Substitutions in a minibinder against a Flavobacteriaceae DUF493 protein

The target is a DUF493 domain-containing protein from unclassified Flavobacteriaceae.

Target sequence: MSLNANNDEFYSRFHEQLKKSQSWPGKYMFKFILKSNHTDINKLKDFFKKFKKKISIRSSSKENYISITITVSLISSQDVILTYKKVSKIKGIIMI

Starting binder sequence: DDLLEEVIKLLKKLVRKSGVDPEDPAVQAFIKFLKKDASPEFLRYVRDILQYILEEMEDDEKAPHHQGAVFFVLRSLLQQQ

The two are predicted to dock like this:
């Protein structure tokens, strides 16, 4: 697998793996790492504001980074892919 | 180079914990990039991120996208370069 694959190819391959890994509708756990920046945290939370969710936030030991876990109830695996594509626009975000 | 060795060790640990073959072409390509082109500043950044991810994964080893997570991480890190 090439790390330089275009977005459509990368997400298509991931989507196929996601369909095999669990049933839908279902809960999906998003996990992100960001620099400790409250503006970016709020921006990320806004993407999920209309979903039923649980959010957990932890800081690194030096408080340079935070990890954000968002467990969301979603109807389809396509919702996961669309969410990743939107969130990837946040500069500096690490998607796990 | 102690920093580079540490980063590669952490990366291989992440790859194994995620159920991905350490010989996967994407993993090997990233290691080659680290050895050839990564600045010390980028290596420290990658070390810190990998350490943090590994600590988080000990609590979430059964996360539903273990294998996909490696490729998201590697792609995200390259985009910070």
């Amino acid at each position: 697998m090439s790390l330089n694959a275009n977005n459509d190819e990368f997400y298509s391959r991931f989507h196929e793996q996601l369909k095999k890994s669990q049933s839908w509708p279902g809960k999906y756990m998003f996990k992100f790492i960001l620099k400790s920046n409250h503006t970016d945290i709020n921006k990320l939370k806004d993407f999920f504001k209309k979903f039923k969710k649980k959010i957990s936030i932890r800081s690194s030991s030096k408080e340079n980074y935070i990890s954000i876990t968002i467990t969301v109830s979603l109807i389809s695996s396509q919702d996961v892919i669309l969410t990743y594509k939107k969130v990837s626009k946040i500069k500096g975000i690490i998607m796990i | 180079d102690d920093l580079l060795e540490e980063v590669i060790k952490l990366l291989k640990k992440l790859v194994r914990k995620s159920g991905v073959d350490p010989e996967d072409p994407a993993v090997q390509a990233f290691i080659k990039f680290l050895k050839k082109d990564a600045s010390p500043e980028f290596l420290r950044y990658v070390r810190d991120i990998l350490q943090y991810i590994l600590e988080e994964m000990e609590d979430d080893e059964k996360a539903p996208h273990h294998q996909g997570a490696v490729f998201f991480v590697l792609r995200s890190l390259l985009q910070q370069q």

All structures and binding changes here come from computational prediction, and none is measured.

Step 1 is Pro25Glu. Seemingly, this variant's predicted affinity is about the same as that of the starting binder, which is the template. Position 25 in the binder's second helix makes no steady target contact as either proline or glutamate, so the new charge has no evident partner. Proline stays.

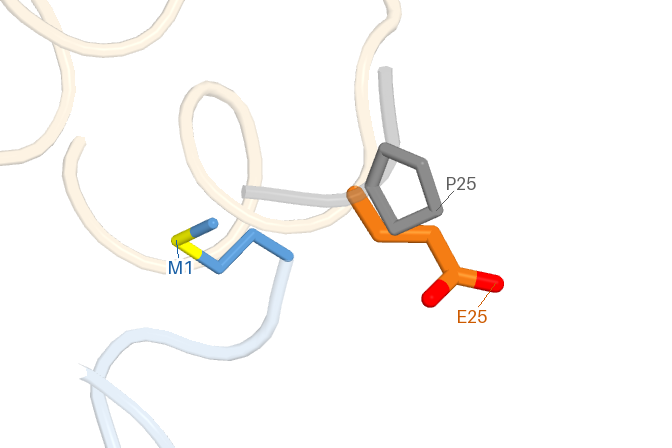
Pro25Glu near target Met1, with the old side chain gray, the new one orange and target residues blue. Only one of the repeated predictions is pictured each time, with dashes for its possible hydrogen bonds; a bond that most other predictions lack is treated as absent in the text.

Step 2 brings Ser76Ala, which leaves predicted binding essentially unchanged. In the fourth helix, serine rests against target Ile94 and hydrogen-bonds to the backbone of target Met95. Alanine keeps the packing but has no hydroxyl for the bond, which therefore appears dispensable. The template keeps serine.

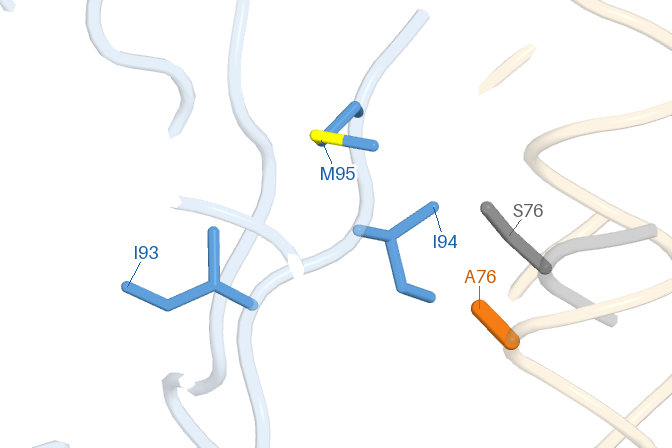
Ser76Ala beside target Ile93, Ile94 and Met95.

Step 3, Phe72Leu. Predicted outcome: a gain of affinity. The phenylalanine, also in the fourth helix, lies among target Phe10, Tyr11, Phe14, Tyr84 and Met95, and leucine keeps all of these except Tyr11. Meanwhile, binder Phe71 reaches target Leu3, and binder Gln80 hydrogen-bonds to the backbone of target Ile93. A smaller, more flexible hydrophobic side chain may let the helix settle better against this largely aromatic patch. The variant becomes the template.

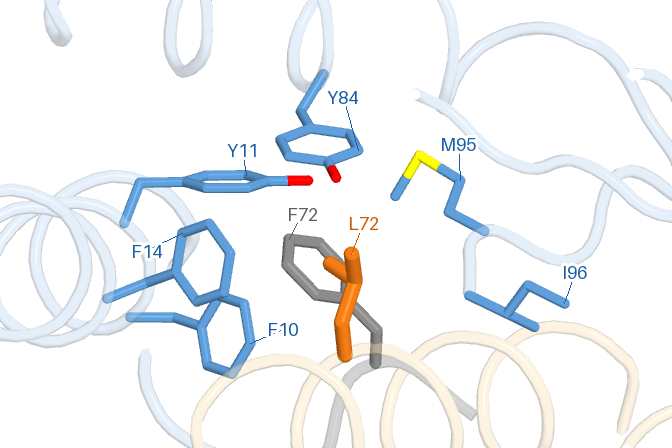
Phe72Leu among target Phe10, Tyr11, Phe14, Tyr84, Met95 and Ile96.

In step 4, predicted affinity after Glu56Thr stands level with that of the template. The glutamate in the third helix forms salt bridges with target Lys31 and Arg58 and a hydrogen bond with target Ser67, whereas the short, neutral threonine only grazes them. A new hydrogen bond from binder Glu55 to target Ser61 may compensate, or the salt bridges may give little net benefit over contact with water. Glutamate is retained.

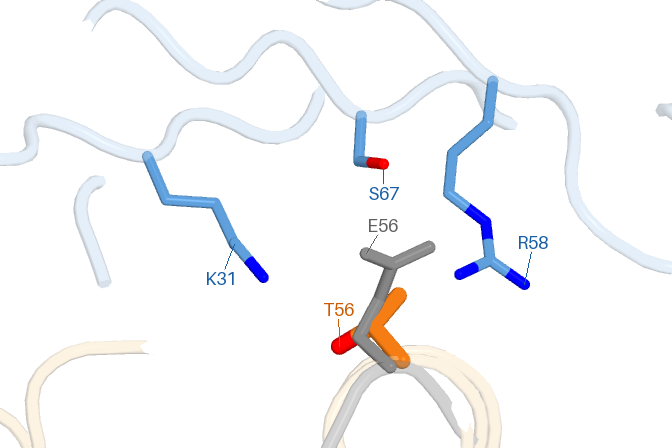
Glu56Thr facing target Lys31, Arg58 and Ser67.

The Asp48Leu variant of step 5 seems to match the template in predicted affinity. Aspartate in the third helix hardly reaches the target, while leucine packs against target Lys62, Glu63 and Tyr65. However, binder Tyr45 loses target Tyr65, and binder Tyr52 loses its contact with target Ser59 and a hydrogen bond to target Ser67. The gains and losses plausibly cancel, and leucine is not adopted.

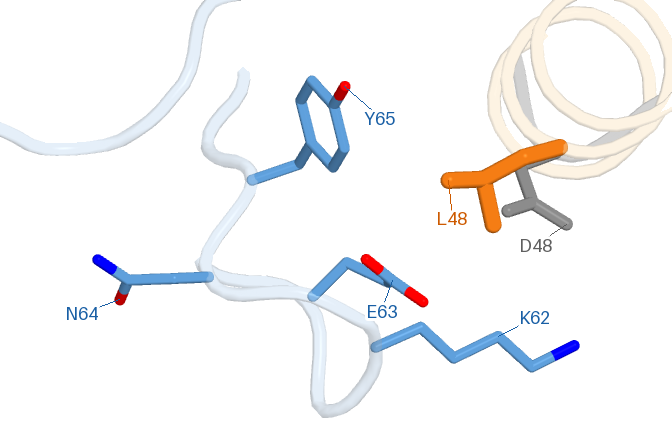
Asp48Leu beside target Lys62, Glu63, Asn64 and Tyr65.

Step 6 turns to Ile49Glu, which is predicted to hurt binding badly. In the template, this third-helix isoleucine sits against target Tyr65 and Ile94. Glutamate instead touches target Ile33 and forms a salt bridge with target Arg58, and distant contacts change too, including the loss of binder His66's hydrogen bond to target Tyr28. The likely problem is a charge at a site suited to hydrophobic packing, a cost the salt bridge does not repay. Isoleucine stays.

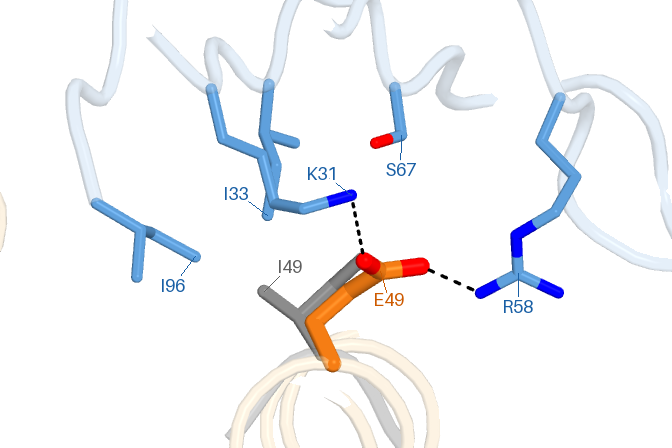
Ile49Glu with target Lys31, Ile33, Arg58, Ser67 and Ile96, the old binder overlaid on the new pose.

Step 7, Tyr52Phe. Predicted outcome: stronger binding. The ring in the third helix packs against target Ile33, Ser59, Ser60, Tyr65, Ile66 and Ser67 in both versions. Removing the hydroxyl removes hydrogen bonds to target Ser67 and the backbone of target Arg58, while binder Glu55 gains one to target Ser61. The ring appears to be what matters, and the hydroxyl's bonds may not have repaid the cost of taking it out of water. Phe52 joins Leu72 in the template.

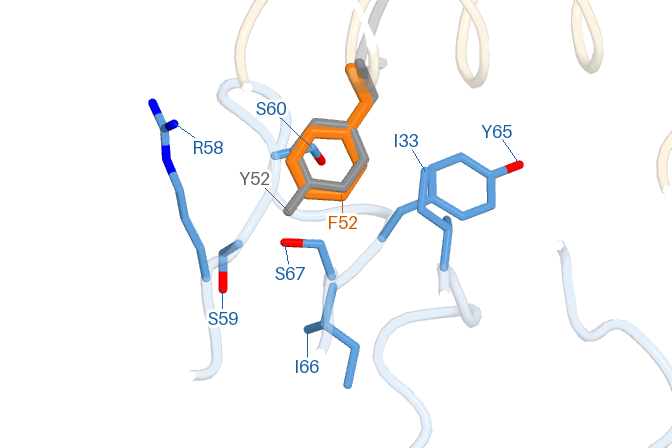
Tyr52Phe against target Ile33, Arg58, Ser59, Ser60, Tyr65, Ile66 and Ser67.

In step 8, modelled affinity after Ile49Phe falls far below that of the template. Phenylalanine keeps isoleucine's contacts with target Tyr65 and Ile94 but loses target Ile33. Binder Tyr45 also comes off target Tyr65, and binder Ala26 and Phe30 come off target Leu3. Together with the glutamate result, this suggests that the site needs the right shape as well as hydrophobicity, and that the ring is too bulky. The substitution is dropped.

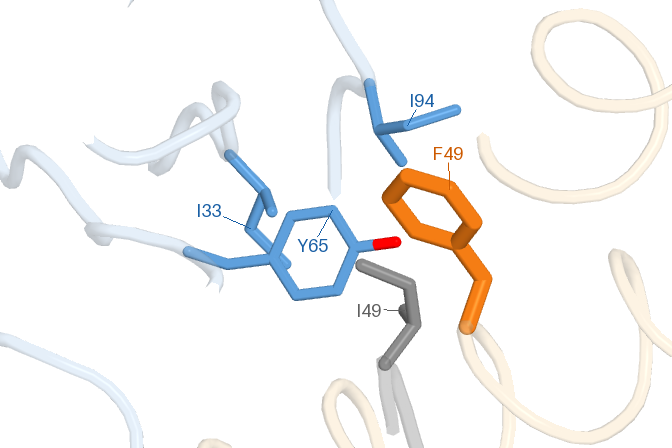
Ile49Phe with target Ile33, Tyr65 and Ile94.

Seemingly, Ala63Arg in step 9 leaves predicted affinity where it was. Alanine, in the loop between the third and fourth helices, has no steady target contact. Arginine reaches across to pack against target Met29 and Lys31 and hydrogen-bond to the backbones of target Met29 and Ile96. The cost of immobilizing a long side chain near a like charge may offset these contacts. The template is unchanged.

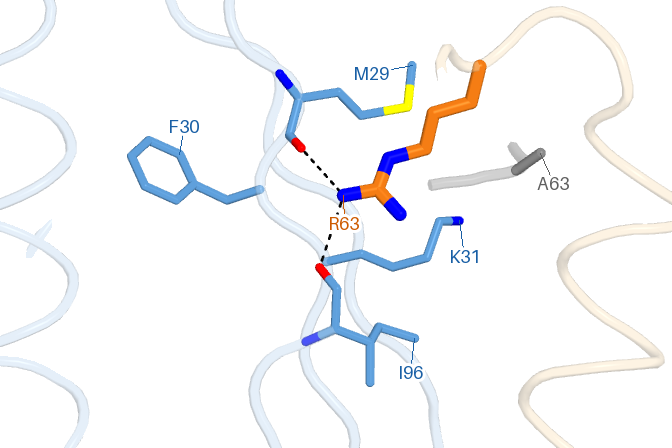
Ala63Arg with target Met29, Phe30, Lys31 and Ile96, the old binder overlaid on the new pose.

Step 10 concerns Pro64Lys, which makes no clear difference to predicted binding. Neither residue holds a steady target contact from this loop position, and the loop seems to tolerate losing proline's rigidity. Proline remains.

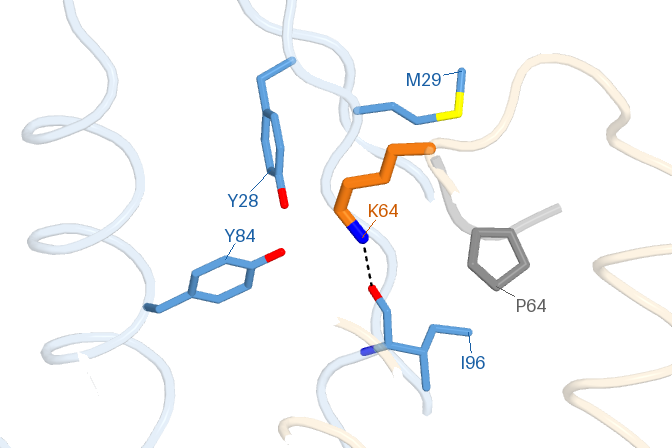
Pro64Lys near target Tyr28, Met29, Tyr84 and Ile96.

Step 11, His65Asn. Predicted outcome: no real change in affinity. The loop histidine has no stable partner on the target here, and asparagine only brushes target Ser21, Tyr28 and Tyr84, probably too lightly to matter. Histidine is kept.

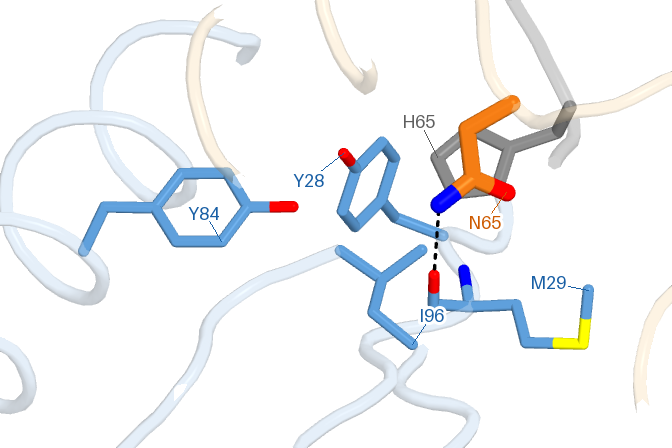
His65Asn near target Tyr28, Met29, Tyr84 and Ile96.

In step 12, computed affinity after Glu61Trp is on a par with the template's. The loop glutamate makes no lasting target contact, while tryptophan reaches target Ile96. Such an isolated hydrophobic contact may bury too little of the large ring to help. Tryptophan is not carried forward.

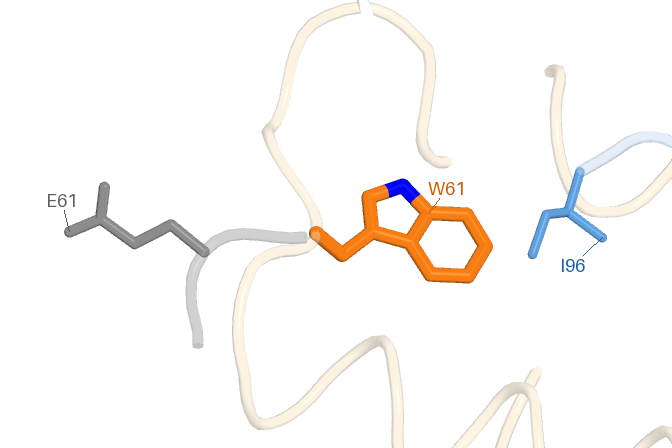
Glu61Trp beside target Ile96, the old binder overlaid on the new pose.

The Lys62Asp variant of step 13 appears about equal to the template in predicted affinity. The loop lysine only skims target Lys31, Ser56 and Thr69, and aspartate makes no steady contact. Tolerance of a charge reversal fits a position that mostly faces solvent. Lysine stays.

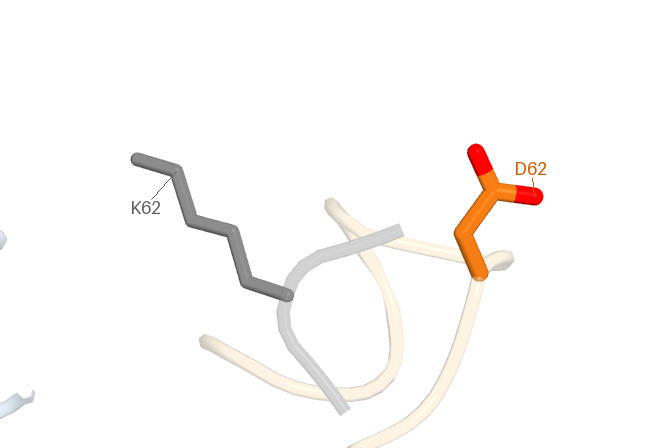
Lys62Asp, with the old binder overlaid on the new pose and no target residue close enough to draw.

Step 14 takes up His66Gly, which has little effect on predicted binding. The loop histidine lies against target Phe14 and hydrogen-bonds to target Tyr28, and glycine gives up both interactions. These contacts apparently contribute little, although the structures do not show why. The template keeps histidine.

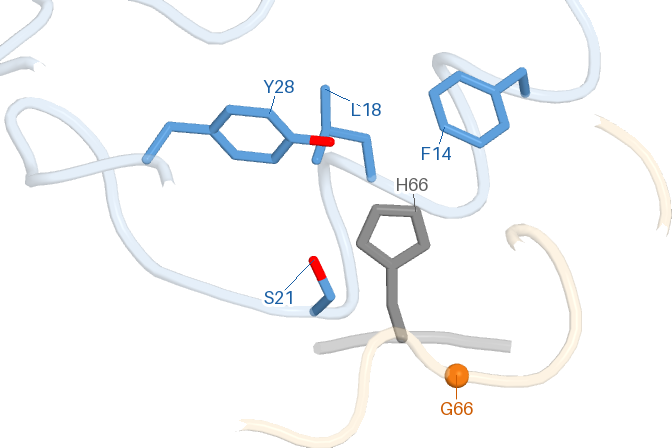
His66Gly near target Phe14, Leu18, Ser21 and Tyr28.

Step 15, Ile53Leu. Predicted outcome: about the same affinity. Both isomers pack from the third helix against target Ile33 and Ile96, and binder Leu72 picks up a contact with target Ile96 in the variant. This site seems to accept either branching pattern in a hydrophobic side chain of this size. Isoleucine is retained.

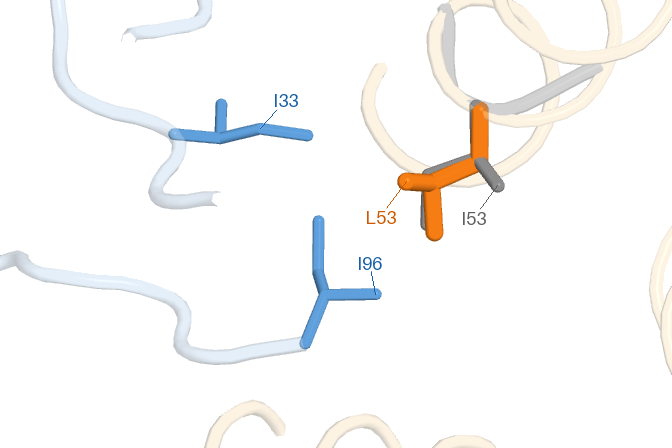
Ile53Leu against target Ile33 and Ile96.

In step 16, predicted affinity after Val73Leu stands above that of the template. Both residues pack from the fourth helix against target Ile96, but with leucine the binder's backbone at this position also hydrogen-bonds to the backbone of target Met95. Leucine is longer and generally suits helices better than valine, so it may seat this helix more closely against the target strand. Leu73 enters the template alongside Phe52 and Leu72.

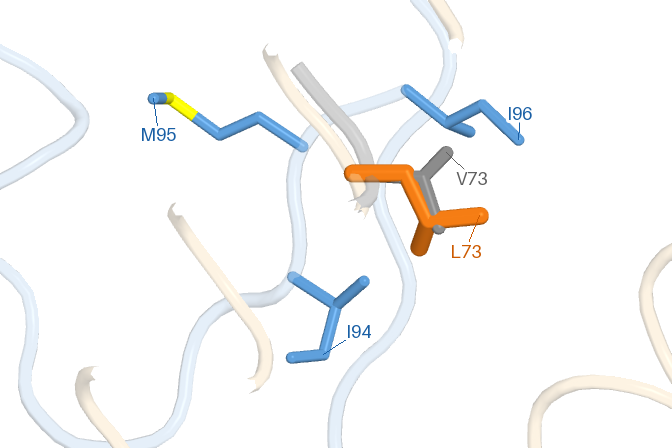
Val73Leu beside target Ile94, Met95 and Ile96.

The Leu77Lys variant of step 17 has a much lower predicted affinity than the template. Leucine in the fourth helix only grazes target Ile94, and lysine only grazes target Gly92. Yet the binder shifts on the target, and its Ile49, Glu55 and His65 lose contact with target Ile33, Ser61 and Met29, respectively. Direct contacts at position 77 do not explain so large a loss, but leucine may support the binder's own helix packing in a way a charged residue cannot. Leucine stays.

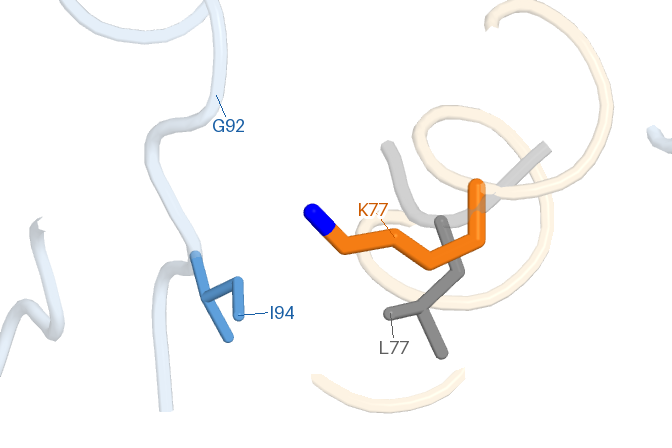
Leu77Lys near target Gly92 and Ile94, the old binder overlaid on the new pose.

Step 18 is Ile49Pro, which is predicted to weaken binding. Isoleucine contacts target Ile33 and Tyr65, while proline keeps Tyr65 but trades Ile33 for Ile94. Binder Tyr45 again loses target Tyr65. Proline lacks the backbone NH that a helix needs and fills space differently, so it probably disturbs the fit that isoleucine provides, as glutamate and phenylalanine seem to do in other ways. It is not adopted.

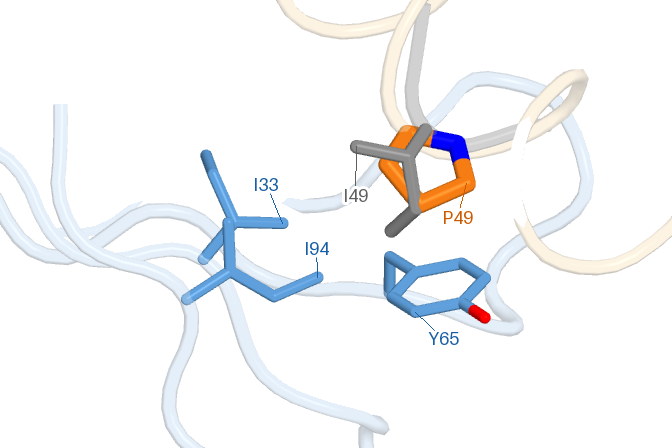
Ile49Pro with target Ile33, Tyr65 and Ile94.

The best design is the template from step 16, Tyr52Phe+Phe72Leu+Val73Leu. Its predicted binding is far better than that of the starting binder, and its interface is modelled with confidence.

Final binder sequence: DDLLEEVIKLLKKLVRKSGVDPEDPAVQAFIKFLKKDASPEFLRYVRDILQFILEEMEDDEKAPHHQGAVFLLLRSLLQQQ

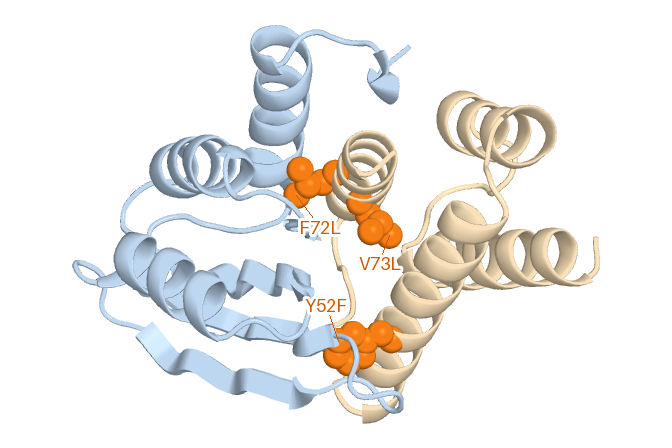
The final complex, with the target pale blue, the binder pale orange and the side chains that differ from the start as orange spheres.

For this target, the predictions favor well-fitted hydrophobic side chains on the binder's third and fourth helices. On the third, they favor isoleucine at 49 against target Ile33 and Tyr65, phenylalanine over tyrosine at 52 against target Ile33, Ser59, Ser60 and Tyr65 to Ser67, and isoleucine or leucine at 53 against target Ile33 and Ile96. On the fourth, they favor leucine at 72 among target Phe10, Phe14, Tyr84 and Met95, leucine at 73 beside target Met95 and Ile96, and keeping leucine at 77. Binder Ala26, Phe30, Leu74 and Leu78 also surround target Leu3 in the final model, but their importance is untested.

The polar contacts of binder Glu56, His66 and Ser76 can each be given up with little predicted cost, and extra contacts from position 48 or the loop at 61 to 66 bring no clear predicted gain. The changes to avoid, according to the models, are a charged, bulky or helix-breaking replacement for Ile49, as seen with glutamate, phenylalanine and proline, and lysine in place of Leu77.